Client: The target is the pyocin activator protein PrtN from Acinetobacter, possibly one domain of it: MKREQLYVSDAFFAEMDEHFLRYKRGELKVPEEFAGRRLTKNLVYLIYLNEYLKEKHNFSNTPFED

The starting design is this 90-residue minibinder: SDKEIAQLKAIVDLVKSPTMRRLGQKIVNDLRESSKILKTVIAYSEANRDDDDSPESIKLNSALITNGFRDIVQEAIAIFSRAVADEAAQ

The predicted pose of the binder on its target:
Amino acid sequence: MKREQLYVSDAFFAEMDEHFLRYKRGELKVPEEFAGRRLTKNLVYLIYLNEYLKEKHNFSNTPFED
Amino acid sequence: SDKEIAQLKAIVDLVKSPTMRRLGQKIVNDLRESSKILKTVIAYSEANRDDDDSPESIKLNSALITNGFRDIVQEAIAIFSRAVADEAAQ
Repeated sequence: MKREQLYVSDAFFAEMDEHFLRYKRGELKVPEEFAGRRLTKNLVYLIYLNEYLKEKHNFSNTPFED
Repeated sequence: SDKEIAQLKAIVDLVKSPTMRRLGQKIVNDLRESSKILKTVIAYSEANRDDDDSPESIKLNSALITNGFRDIVQEAIAIFSRAVADEAAQ
């Protein structure tokens, strides 16, 4: 049931929707790998989720040394 | 992706260094949370398709997100597999 997961994702969806509006207003630059594609909610969700996951799981910044 | 995260946990459980094991446990927990977010976003996008989004485009985007996340999990598996192998060589 999707509603059981709303607490985890509500703020996340709100942030993605805000990014969609900022892209439509020209306040954010669409990454070059997505240039020329129609700016839809699905594309913005793709862009946002990719950036979120790369930042959250950037192991280059993780100290694996003692 | 859930299967690969379980593989990572099994590898992390073999790490002897307390510092590295604790880091691995945190990474496993973080990846599990991200897996839930990824599944939720994909399900939401499929259920709320814009008229301008083709079914093929949505499937492509979902695959790109899923593959990108799988690569992240595989990177973690490689890091901790190396840590276990290095400890075994001591």

What does the site look like?

Consultant: The binder's second and third helices cover a largely hydrophobic surface, including the target's helical Phe12, Phe13, Leu46, Leu49 and Leu53 and its loop residues Phe59 and Phe64. Polar contacts involve the target's Arg37, Arg38, Thr40, Asn42 and His57. Every structure and effect here comes from a computed prediction of the interface, with nothing measured.

Client: What does p.Tyr44Arg do, in the binder's second helix?

Consultant: Predicted binding is essentially unchanged, so the starting design stays. Tyr44 lies against the target's Phe13 and Tyr45, while arginine keeps only Phe13. New contacts elsewhere, with the target's Leu43 and Asn50, may offset that loss.

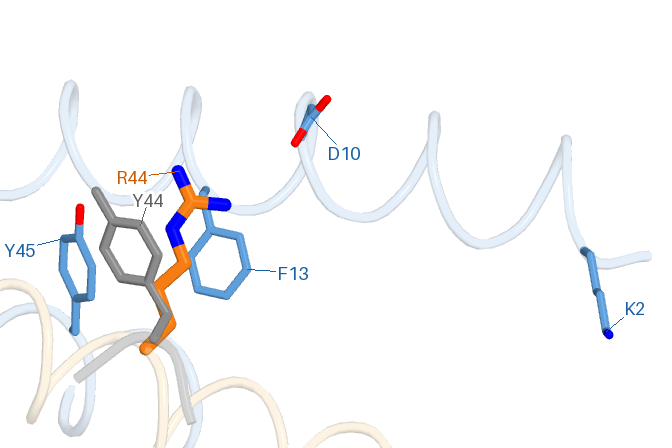
The p.Tyr44Arg substitution near target Phe13 and Tyr45, with the old side chain gray, the new one orange and target residues blue. Dashes in these pictures mark polar contacts in a single prediction; the text follows the consensus of the predictions, so the two can differ.

Client: And lysine there, p.Tyr44Lys?

Consultant: It also performs like the starting design in silico and is not kept. Lysine touches both of the target's rings, Phe13 and Tyr45, so its long aliphatic stem can probably replace some of tyrosine's packing.

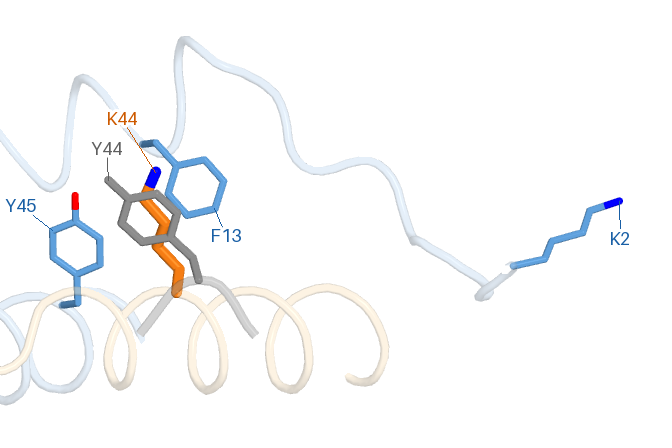
The p.Tyr44Lys substitution beside target Phe13 and Tyr45.

Client: What about p.Ile37Leu, earlier in that helix?

Consultant: This design is expected to bind about as well as the start, and Ile37 stays. Leucine preserves the contacts with the target's Phe12 and Tyr52 and adds Leu49. The patch seems to accept either shape of a similarly sized hydrophobic side chain.

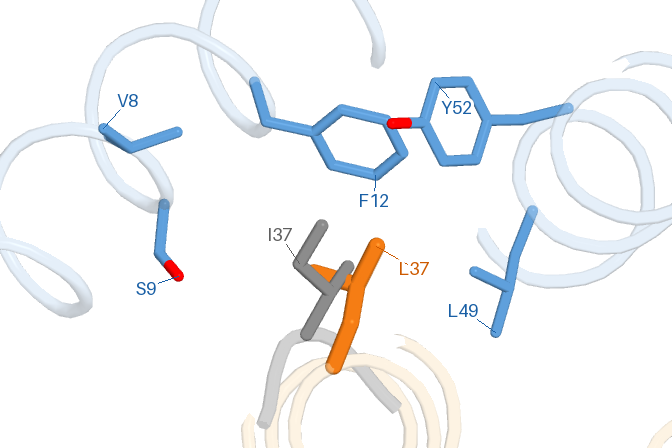
The p.Ile37Leu substitution among target Phe12, Leu49 and Tyr52.

Client: How does p.Glu75Ile fare, in the third helix?

Consultant: It is predicted to bind far worse than the start and is dropped. Glu75 rests against the target's Phe59, but with isoleucine the binder cannot be placed reliably. A hydrophobic residue might seem a natural partner for that ring, so the original contact does not explain the result.

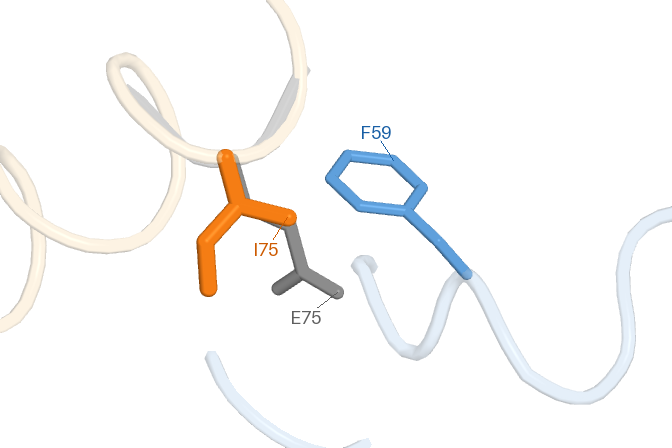
The p.Glu75Ile substitution overlaid on the earlier design's pose, beside target Phe59.

Client: What happens with p.Ile65Val + p.Phe80Ile, both in the third helix?

Consultant: Predicted binding is stronger, making this the best design so far. Val65 keeps isoleucine's contacts with the target's Leu46 and Leu49 and adds Phe34 and Asn50. Phe80 meets the target's Phe64, whereas Ile80 has no consistent partner in this design. The binder's Leu64 also gains the target's Phe34. Smaller side chains may let the helix settle differently, but this pair alone cannot show which substitution matters. Both carry forward.

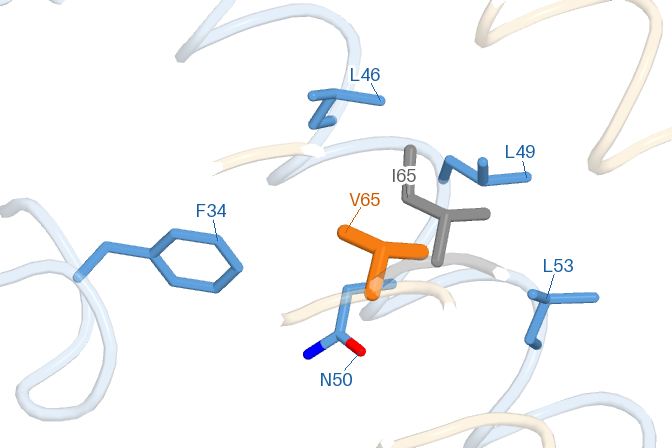
The p.Ile65Val substitution among target Phe34, Leu46, Leu49 and Asn50.

Client: On that background, what about p.Phe69Val + p.Glu75Tyr, in the same helix?

Consultant: The pair is predicted to destabilize the complex greatly, and neither is kept. Beforehand, Phe69 touches the target's Leu53 and Glu75 its Phe59; afterwards, there is no trustworthy arrangement to inspect. Replacing Glu75 is a plausible cause, given the isoleucine result, though shrinking Phe69 could contribute.

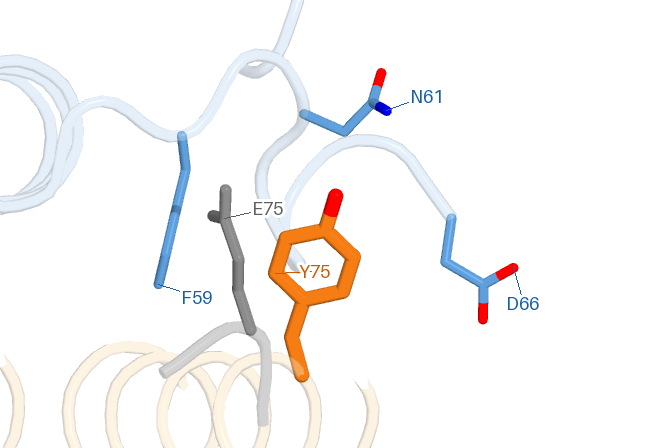
The p.Glu75Tyr substitution with target Phe59, Asn61 and Asp66.

Client: And p.Leu64Tyr, also in the third helix?

Consultant: It comes out level with the best design so far in silico, so leucine stays. Leu64 contacts the target's Phe34 and Arg37. Tyrosine keeps Phe34, reaches Glu33 and Ile47, and hydrogen-bonds to Asn50. However, the binder's Val65 loses the target's Phe34, and its Leu38 loses Leu49, so the gains and losses may cancel.

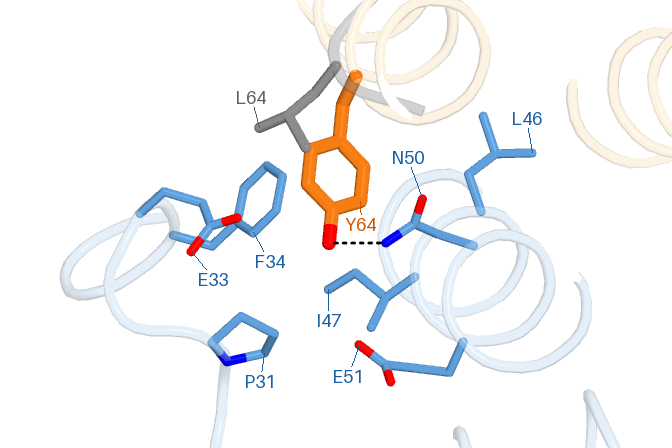
The p.Leu64Tyr substitution near target Glu33, Phe34, Ile47 and Asn50.

Client: What does p.Leu60Phe do, one turn earlier?

Consultant: Predicted binding hardly moves, and the substitution is left out. Leu60 only grazes the target's Arg37, while phenylalanine lies against it. Aromatic rings can pair well with arginine, but this contact with a target loop apparently adds little.

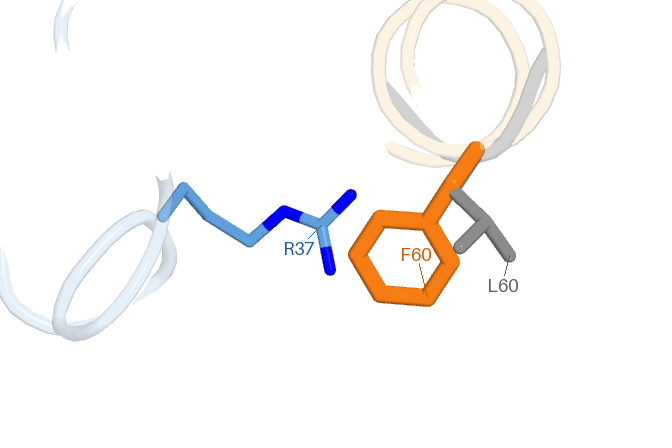
The p.Leu60Phe substitution beside target Arg37.

Client: How about p.Gly68Asn, midway along that helix?

Consultant: This design is expected to be a stronger binder and becomes the best design so far. Glycine makes no lasting target contact, whereas asparagine hydrogen-bonds to the target's Glu33 and Asn50. The backbone of the binder's Leu60 also gains a hydrogen bond to the target's Arg37. An amide can both donate and accept hydrogen bonds, which probably suits these polar neighbors. Replacing flexible glycine may steady the helix too.

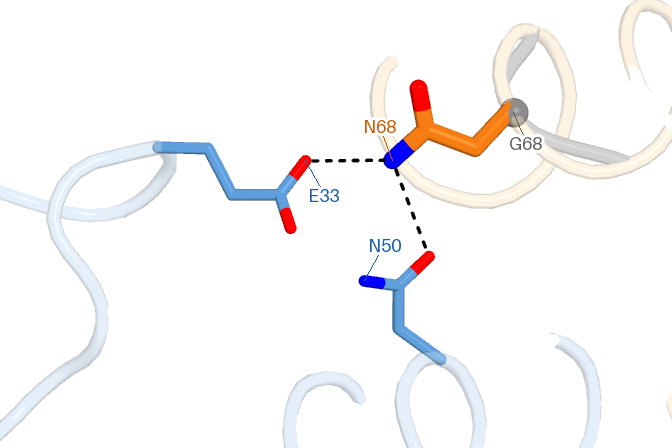
The p.Gly68Asn substitution with target Glu33 and Asn50.

Client: What if p.Ile80Phe restores the starting residue there?

Consultant: The complex is predicted to be about equally stable, so Ile80 remains. In the best design so far, Ile80 does touch the target's Phe64, and phenylalanine does likewise. This suggests that Val65 accounts for the earlier paired gain, although the background now differs.

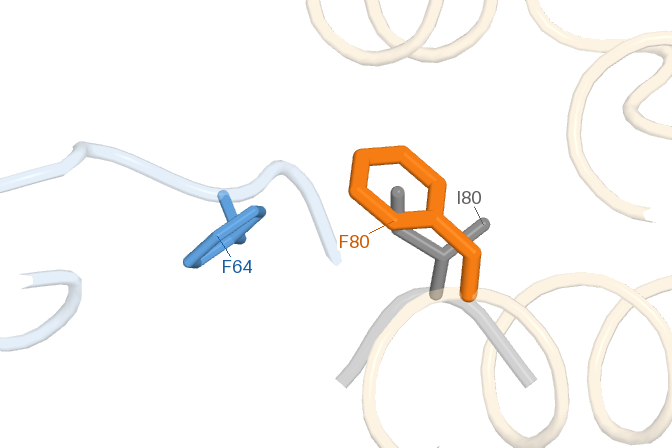
The p.Ile80Phe substitution beside target Phe64.

Client: And p.Asp50Glu, in the loop between the second and third helices?

Consultant: It makes no appreciable difference to predicted binding and is not adopted. Asp50 hydrogen-bonds to the backbone of the target's Lys41, while the longer glutamate simply rests against that residue. With the charge preserved, the two arrangements seem comparable.

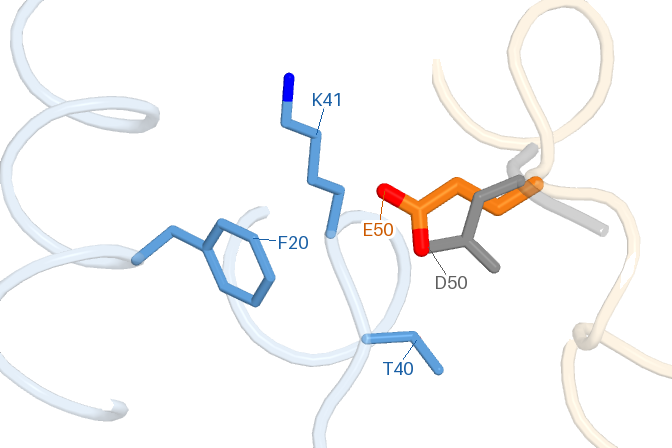
The p.Asp50Glu substitution near target Thr40 and Lys41.

Client: What about p.Asp86Arg, near the end of the third helix?

Consultant: It is predicted to stabilize the complex greatly, and this becomes the best design so far. Asp86 has no regular partner on the target. Arginine forms a salt bridge with the target's Asp66 and a hydrogen bond to the backbone of Phe64. That loop is acidic, carrying Glu65 as well, so a long positive side chain plausibly suits it much better than a short negative one. Contacts also shift elsewhere, with the binder's Met20 gaining the target's Pro63, for example.

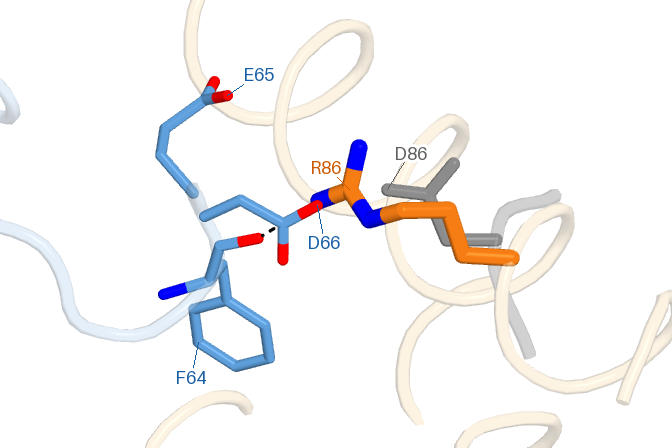
The p.Asp86Arg substitution with target Phe64, Glu65 and Asp66.

Client: How does p.Phe69Trp + p.Glu75Tyr compare?

Consultant: It underperforms the best design so far by a wide margin in silico and is set aside. The original residues touch the target's Leu53 and Phe59, respectively, but the new design's placement is too uncertain to assign contacts. Tyr75 has now accompanied both a smaller and a larger residue at binder position 69, with similar results. That points toward position 75 without clearing either change at 69.

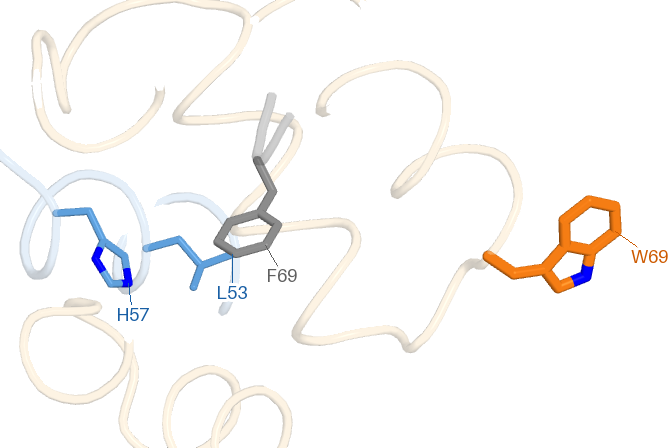
The p.Phe69Trp substitution overlaid on the earlier design's pose, near target Leu53 and His57.

Client: And p.Ile72Trp + p.Ala76Trp, on neighboring turns of the third helix?

Consultant: Predicted binding is far weaker, so neither carries forward. Ile72 contacts the target's Leu53, His57 and Phe59, and tryptophan exchanges His57 for Lys54. Trp76 keeps alanine's contact with Phe59 and adds the target's Thr62. Elsewhere, the binder's Ile27 loses Phe59, its Leu60 stops packing against Arg37, and its Asp53 loses a hydrogen bond to the target's Asn42 backbone. Two bulky rings probably disturb a close fit, though their separate effects are unknown.

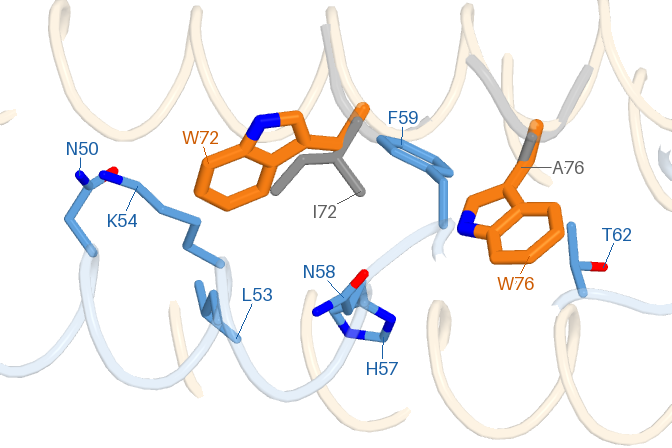
The p.Ile72Trp + p.Ala76Trp substitutions among target Leu53, Lys54, His57, Phe59 and Thr62.

Client: Back in the second helix, what does p.Tyr44Gln do?

Consultant: The design is predicted to bind worse, and tyrosine stays. Glutamine still touches the target's Phe13 and Tyr45. Despite some gains elsewhere, though, the binder's Arg86 loses its salt bridge to Asp66, and its Asp53 loses the hydrogen bond to the Asn42 backbone. Glutamine may offer those rings less nonpolar surface than tyrosine, lysine or arginine, although the last two belong to a different background.

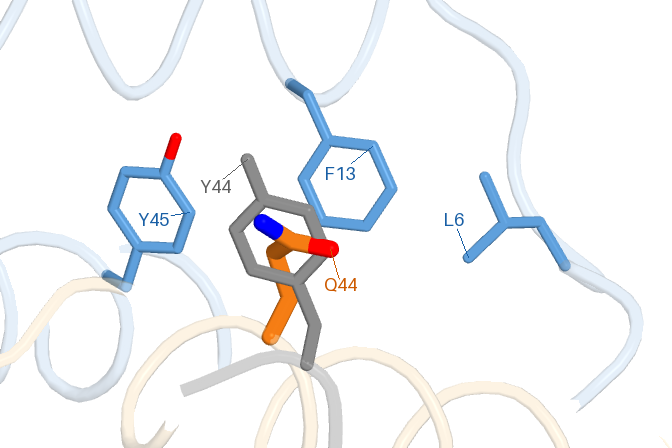
The p.Tyr44Gln substitution near target Leu6, Phe13 and Tyr45.

Client: What about p.Ile37Val + p.Glu75Ala, one in each contacting helix?

Consultant: This is expected to be a much weaker binder and is not kept. In the best design so far, Ile37 sits against the target's Leu6 and Val8, and Glu75 against Phe59. The pair yields no dependable model of the complex. That matches the other designs lacking Glu75, but valine's share cannot be separated.

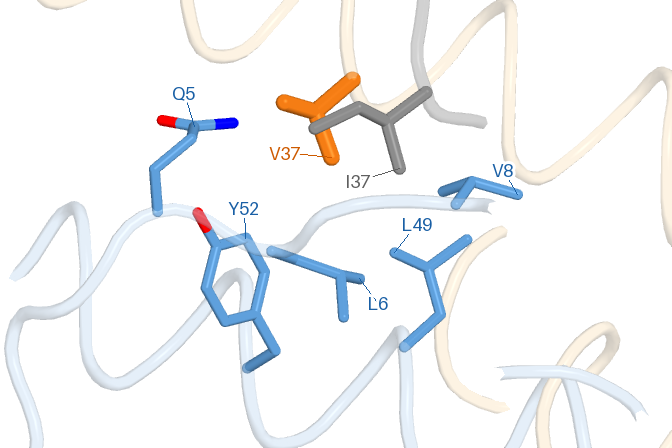
The p.Ile37Val substitution overlaid on the earlier design's pose, near target Leu6 and Val8.

Client: Which design is best overall?

Consultant: The one carrying p.Ile65Val + p.Gly68Asn + p.Phe80Ile + p.Asp86Arg. It is predicted to bind far better than the start, with a confidently modelled interface. Its sequence is: SDKEIAQLKAIVDLVKSPTMRRLGQKIVNDLRESSKILKTVIAYSEANRDDDDSPESIKLNSALVTNNFRDIVQEAIAIISRAVAREAAQ

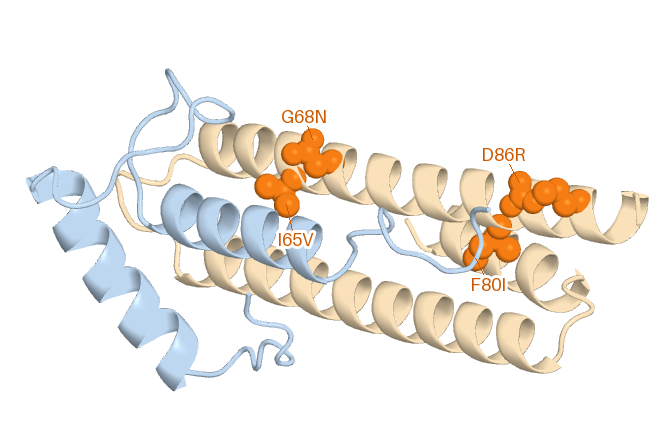
The whole final complex, with the target pale blue, the binder pale orange and side chains that differ from the start as orange spheres.

Client: So what does this target want from a binder?

Consultant: The predictions favor a closely fitting hydrophobic face with matched polar partners around it. The binder's Val65 and Phe69 cover the target's Phe34, Leu46 and Leu53. Its Met20, Leu23, Ile27, Ile72, Ala76 and Ile79 gather around the target's Phe59 and Phe64, with either isoleucine or phenylalanine serving at binder position 80. Position 44 appears to suit a ring or a long aliphatic stem.

Among polar residues, they favor arginine at binder position 86 for the target's acidic loop and asparagine at 68 for its Glu33 and Asn50. The binder's Asp52, Asp53 and Asn61 maintain polar links to the target's Arg37, Arg38, Thr40 and Asn42.

They argue against paired bulky rings at binder positions 72 and 76, glutamine at 44, and replacing Glu75, although its role is unexplained. Larger aromatic residues at 60 or 64 bring no predicted benefit.